The target was a DUF4286 family protein from Cytophagales.

Target sequence: MLGFITLIFVPGISQTSHMAAKPNETVWVVAYPVKASKRAQYERFVHEIFWPGAKKLSVAEQKIFKQTRILHPTKADADGYYSYLFIMDPVIKGADYDIASLLTKMYGEPKGKEYFKLFTDAVKPNSYKEYIVTQSKD

Starting binder sequence: MEPSDDAGQALEQYRLRARSRYLFTLSFRLAQGSHGGRYSEATIQSIADLVAKILRELPDDPKFLSQVERLLRAWMSDEDLELVIRKLRER

The predicted pose of the binder on its target:
Amino acid sequence: MLGFITLIFVPGISQTSHMAAKPNETVWVVAYPVKASKRAQYERFVHEIFWPGAKKLSVAEQKIFKQTRILHPTKADADGYYSYLFIMDPVIKGADYDIASLLTKMYGEPKGKEYFKLFTDAVKPNSYKEYIVTQSKD
Amino acid sequence: MEPSDDAGQALEQYRLRARSRYLFTLSFRLAQGSHGGRYSEATIQSIADLVAKILRELPDDPKFLSQVERLLRAWMSDEDLELVIRKLRER
């Protein structure tokens, strides 16, 4: 007599549970122009260093990353740079969004500064675009 | 809509906009201008000019000013930071 083996299927939780701003909440969009030759370096920085580093932060600070989307460009801008977007949606009141500061909290000052230089080396000097907006009712 | 709710959101958005602009520029200069942990006179002047602008435009934001100070101390030697402070006092 074969015993009944219950295979508990746990649905994949790969679906990103992303908070969306409610009407009148603040959304912040930042576009970093990345050098064409540094795209792989920038993407490794974001996906292999910065995002994984969030696990080293407090639970409250980890919400910064849970409420932020990363968008990759599909083509170059007119000036040949590739604009990568961060969308903070919604913005967390009083949170520290500074990349250099967050890297220091994640990895300590020596490594945090080293990793921040990977970011600044990839990004167009003295340049980014930002939009600070409010969520409409639609 | 309540005026305090509108005023609070406007202040938060103002701080976000101002802090993001200044902090990005400062941290970028500190990272790109560092040469063996030291800074040229021109870079020290550029950092001092930016900090002076921050102090003029955001004097009543102690959390942000503390963050600026921490950033400067993380990147600059005590000697170079003293040169920045001296240039600020010369204003």

All structures and binding effects were predicted by evaluating computer-generated interfaces, and none was measured.

## Design 1: S27→M

For the binder in complex with the target, S27→M was predicted to be a strongly affinity-reducing change. S27, in the binder's first helix, had rested against target F116. With methionine there, the complex could not be modelled reliably. The site may have had room only for a short side chain, and the serine was kept.

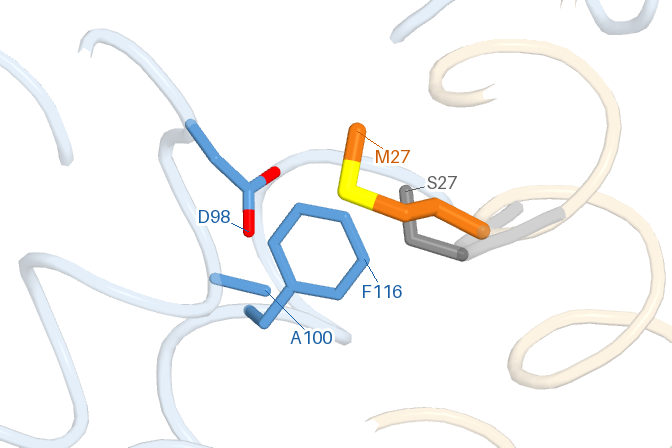
S27→M near target D98, A100 and F116, with the old side chain in gray, the new one in orange and target residues in blue. In every panel, a dashed line is a polar contact in that particular model; some don't hold up in repeat predictions, and the text doesn't count them.

## Design 2: R17→F

Compared with the parent sequence, R17→F was predicted to bind about equally well. The arginine, in helix 1, had lain against target I132, and the phenylalanine reached target W28 as well. The binder shifted, bringing its R21 against target W28 and its F24 against target I99 and F116. These added contacts gave no net predicted benefit, so R17 stayed.

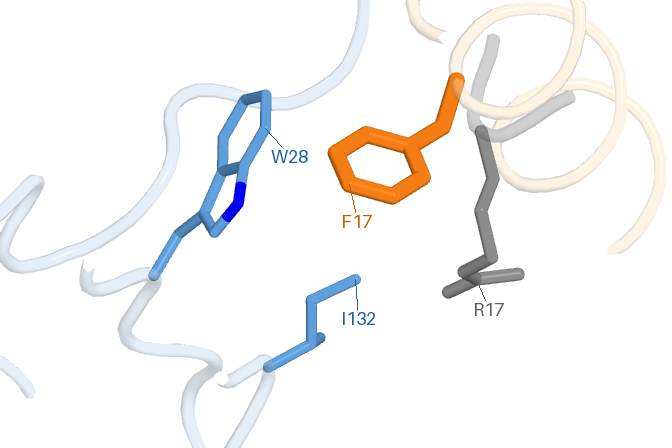
R17→F with target W28 and I132, the old binder superimposed on the new pose.

## Design 3: L23→M

With L23→M, the binder was predicted to rank above the parent sequence. Both side chains touched target D98 from helix 1, and the only new contact was a hydrogen bond elsewhere, from binder Q13 to target T134. The flexible, unbranched methionine may have fitted better beside the aspartate, although the contacts did not clearly explain the gain. This design became the parent sequence.

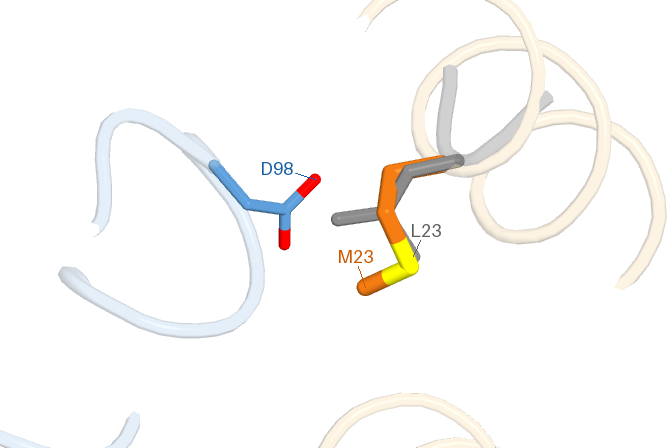
L23→M beside target D98.

## Design 4: F28→K

Modelling F28→K suggested much poorer binding to the target. The phenylalanine, in helix 1, had covered target T120, V123 and P125, where a helix gives way to a loop. The lysine variant yielded no dependable binding arrangement. Trading a broad ring for a slender, charged chain probably left this largely nonpolar patch without a suitable partner. The replacement was discarded.

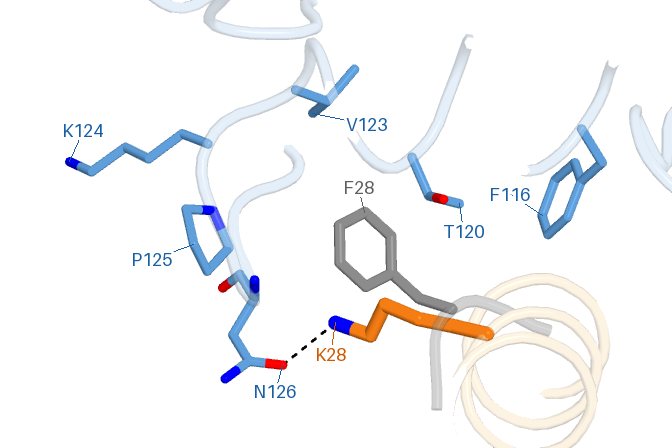
F28→K near target F116, T120 and V123 to N126.

## Design 5: K63→I

If tested, K63→I was expected to come out level with the parent sequence. The lysine, in helix 3, had donated a hydrogen bond to the backbone of target G94, whereas isoleucine made no lasting target contact. Binder Q67 gained contact with target D96, and the bond from binder Q13 to target T134 disappeared. Neither lost bond seemed essential, and the parent sequence was retained.

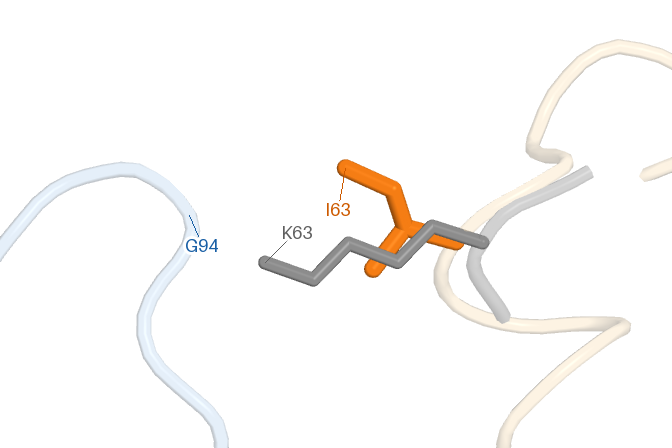
K63→I near target G94.

## Design 6: A31→H

For A31→H, the predicted outcome was a large loss of affinity. The alanine's methyl group, on helix 1, had nestled against F116 and T120 in a target helix. With histidine, the binder's placement became uncertain. The ring was probably too bulky for such a close approach between helices, and A31 was kept.

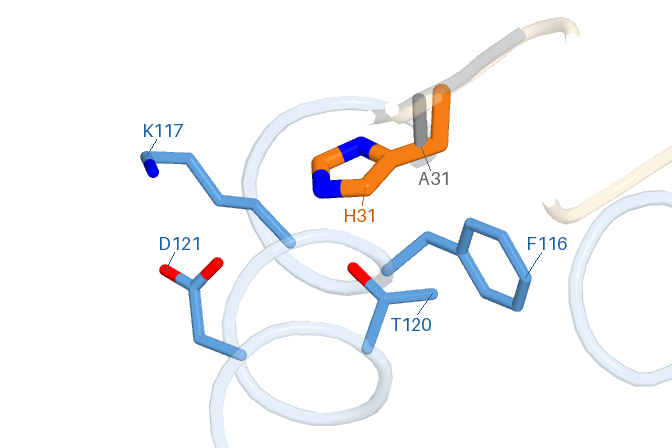
A31→H near target F116, K117, T120 and D121.

## Design 7: A31→Y

In the modelled complex, A31→Y was a strongly affinity-reducing change. The tyrosine touched target T120 and K117 but lacked the alanine's contact with F116. Neighbouring binder Q32 lost both its hydrogen bond and its packing with target T120, and binder Q13 lost its bond to target T134. Together with the histidine result, this suggested that a ring here crowded the interface. Alanine again stayed.

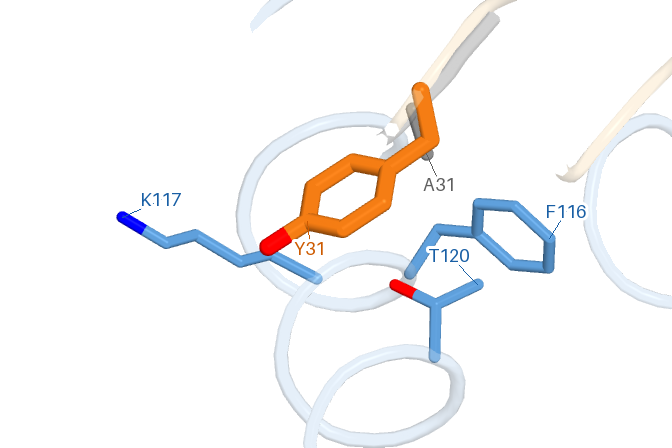
A31→Y with target F116, K117 and T120.

## Design 8: W75→L

Against the parent sequence, predicted binding with W75→L was far weaker. The tryptophan had extended from helix 3 across target K113, F116 and K117, and no trustworthy complex emerged without it. An indole can lie against both an aromatic ring and the hydrocarbon stems of lysines. Leucine, although hydrophobic, was probably too small to span that surface, and it was not adopted.

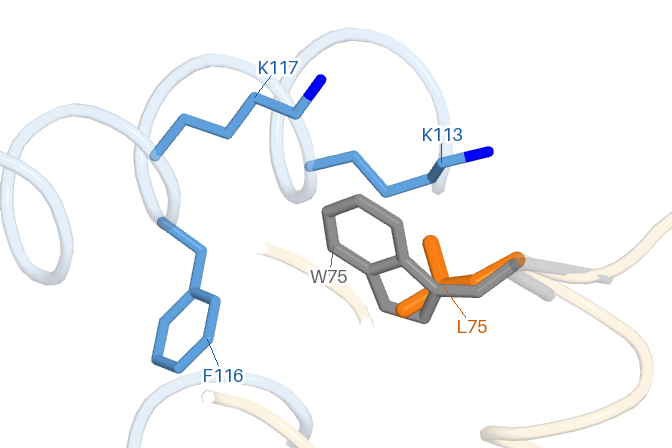
W75→L with target K113, F116 and K117, the variant superimposed on the earlier design's pose.

## Design 9: D6→L

With D6→L, the binder was predicted to rank alongside the parent sequence. Neither residue, near the start of helix 1, held a persistent contact with the target, so the added hydrophobic surface had no evident partner. New contacts between binder M1 and target N24, and between binder F28 and target F119, brought no predicted advantage. D6 remained.

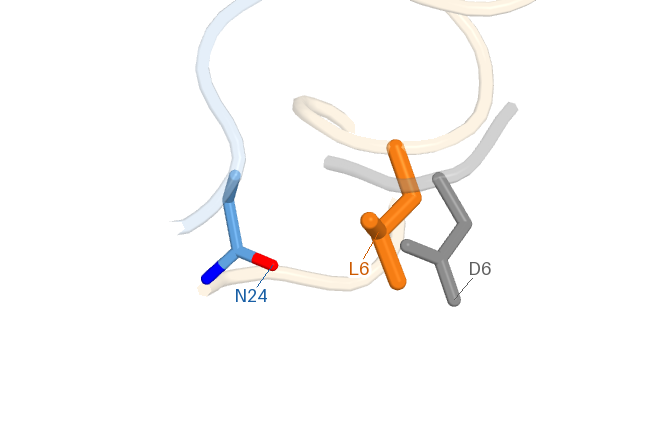
D6→L near target N24.

## Design 10: D6→E

Modelling D6→E suggested essentially unchanged binding to the target. Glutamate kept the negative charge and lengthened the side chain, but it also failed to engage the target, while binder F28 again touched target F119. Position 6 appeared to lie outside the working interface, and the parent sequence was left as it was.

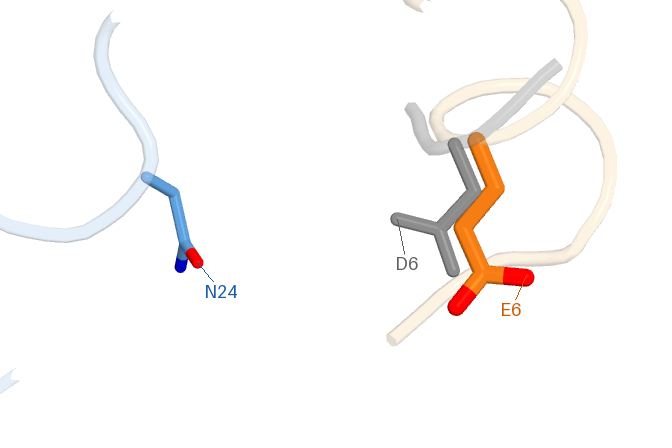
D6→E near target N24.

## Design 11: M23→H

M23→H was expected to fall behind the parent sequence in a binding test. Histidine formed a hydrogen bond with target D98, which methionine had simply rested against, and the binder shifted. Binder F24 gained contacts with target D98 and F116, and binder F28 with target F119. Earlier in the helix, however, binder Q9 lost its bond to the backbone of target N24, and binder Q13 parted from target T26 and I132. The local gains apparently cost more at that end than they returned, so M23 was kept.

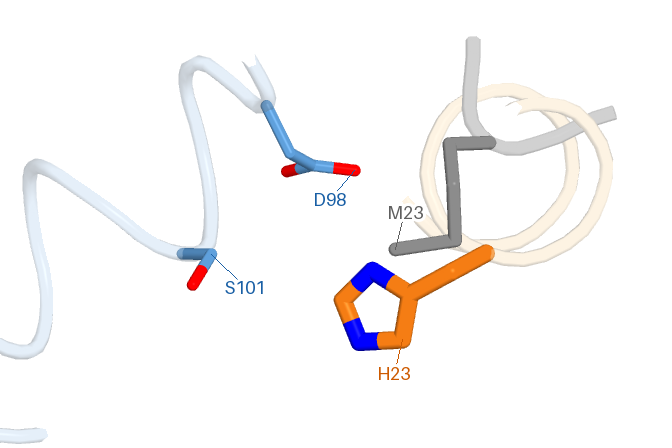
M23→H with target D98 and S101.

## Design 12: K63→E

For K63→E, the prediction was no appreciable change in affinity. Glutamate could not donate the lysine's hydrogen bond to the backbone of target G94 and found no stable partner. The bond from binder Q13 to target T134 was also lost. Tolerance of a charge reversal reinforced the view that position 63 contributed little, and the lysine stayed.

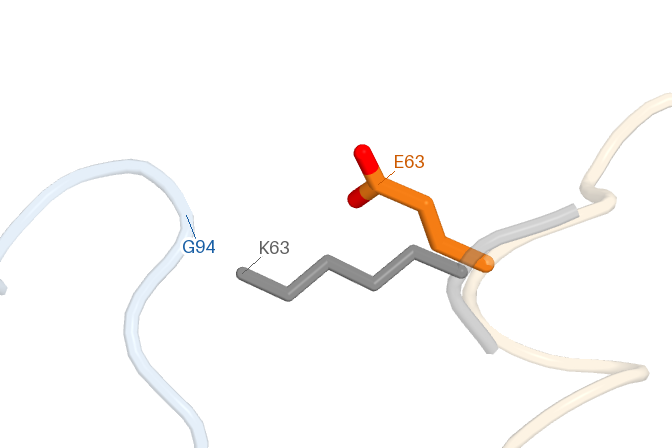
K63→E near target G94.

## Design 13: F28→W

For the binder bound to the target, F28→W was computed to be an affinity-enhancing change. Tryptophan preserved the contacts with target T120, V123 and P125 and extended them to F119, K124 and N126. Elsewhere, binder E12 formed a salt bridge with target K93 and binder Q67 touched target D96, although binder Q32 lost its packing with target T120 and binder R70 approached the similarly charged target K105. Taken with the lysine result, the gain suggested that this patch rewarded broad aromatic coverage. The replacement joined M23 in the parent sequence.

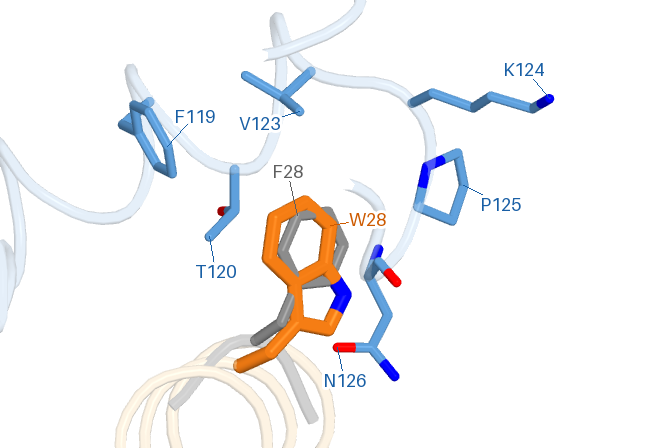
F28→W with target F119, T120 and V123 to N126.

## Design 14: Q67→R

Relative to the parent sequence, Q67→R was equivalent in predicted binding. Both side chains lay against target D96 from helix 3. Arginine offered a complementary charge but formed no salt bridge in the model, which may explain the lack of benefit. Q67 was retained.

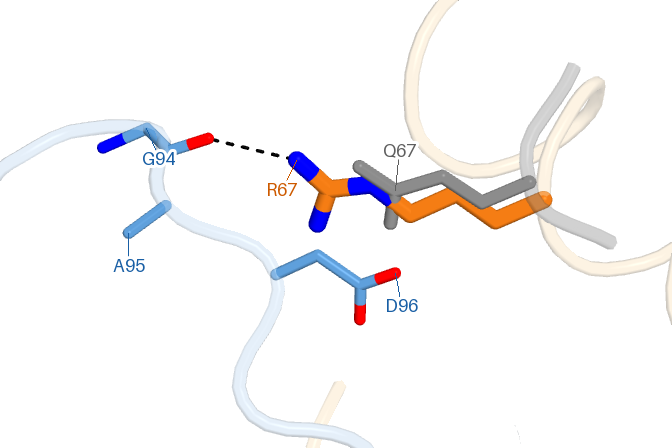
Q67→R with target G94, A95 and D96.

## Design 15: K63→Q

With K63→Q, the binder was expected to rank beside the parent sequence. The glutamine amide preserved the hydrogen bond to the backbone of target G94, while the salt bridge between binder E12 and target K93 disappeared. Predicted binding had thus been similar whether or not position 63 bonded to G94. The parent sequence did not change.

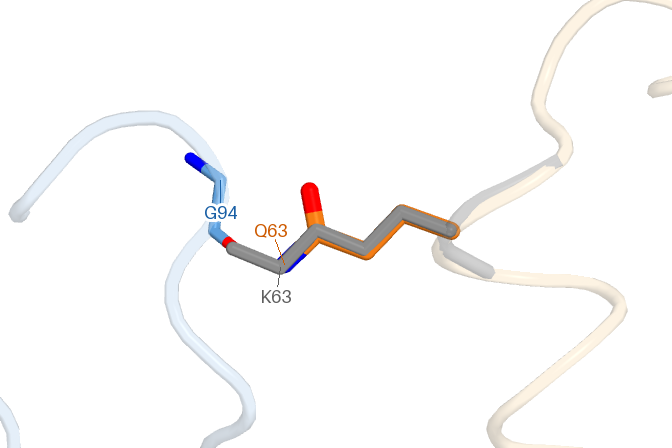
K63→Q beside target G94.

## Design 16: S34→D

Modelling S34→D suggested better binding to the target. The serine, in the loop after helix 1, had only grazed target K117. Aspartate settled against that lysine, formed a salt bridge with it and added a hydrogen bond through its own backbone. Binder R21 also gained a bond to the backbone of target Y128, while the links from binder E12 to target K93 and from binder Q13 to target T134 were lost. The new charge pair was the likeliest source of the gain, and D34 was carried forward.

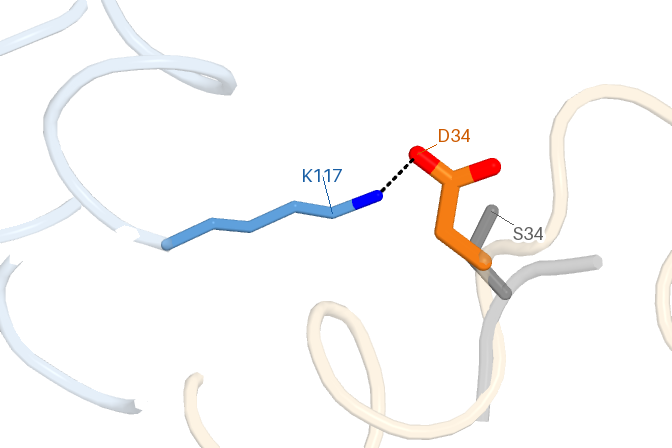
S34→D beside target K117.

## Design 17: Q67→R

Made in the parent sequence that now carried D34, Q67→R was expected to finish level with it in a test. Arginine kept the glutamine's contact with target D96 and added a hydrogen bond to the backbone of target A95. Binder Q9 and Q13 bonded to target T134, and Q13 lay closer against target T26. These additions may have done little more than replace bonds to water, and Q67 stayed.

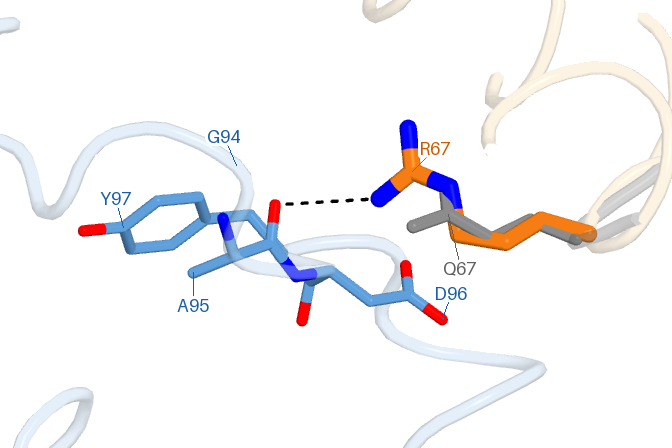
Q67→R with target G94, A95, D96 and Y97.

## The final binder

The best design combined L23→M, F28→W and S34→D. It was predicted to bind far better than the starting design, and its interface was modelled with confidence.

Final binder sequence: MEPSDDAGQALEQYRLRARSRYMFTLSWRLAQGDHGGRYSEATIQSIADLVAKILRELPDDPKFLSQVERLLRAWMSDEDLELVIRKLRER

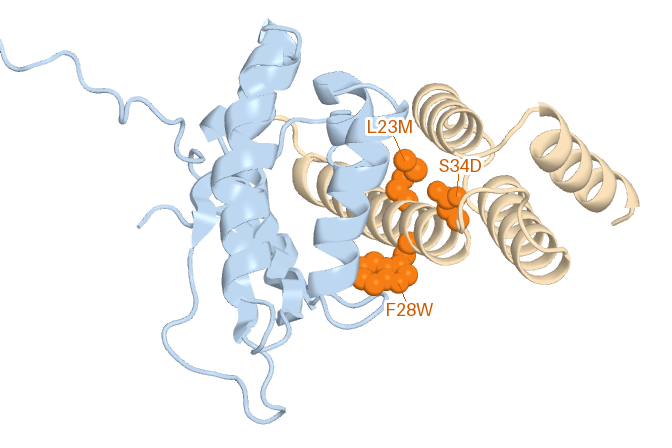
The final complex, with the target in pale blue, the binder in pale orange and the side chains that differ from the start as orange spheres.

## What the target favored

The predictions favored large aromatic side chains on either side of a closely fitted stretch of helix 1. Tryptophan suited binder position 28, over target T120 and V123 to N126, and position 75, across target K113, F116 and K117. Small residues, S27 and A31, suited the approach to target F116. Methionine was preferred at position 23, beside target D98, and aspartate at position 34, where it paired with target K117.

The rest of helix 1 supplied contacts whose importance was not tested directly. Binder L16 lay against target W28, V91 and I132, binder F24 against a patch including target Y32, F119 and Y128, and binder Q9, Q13, S20 and R21 made hydrogen bonds.

The predictions argued against bulk at binder positions 27 and 31, lysine at 28, leucine at 75 and histidine at 23. Positions 6, 17, 63 and 67 tolerated the replacements tried without benefit, even where new contacts appeared.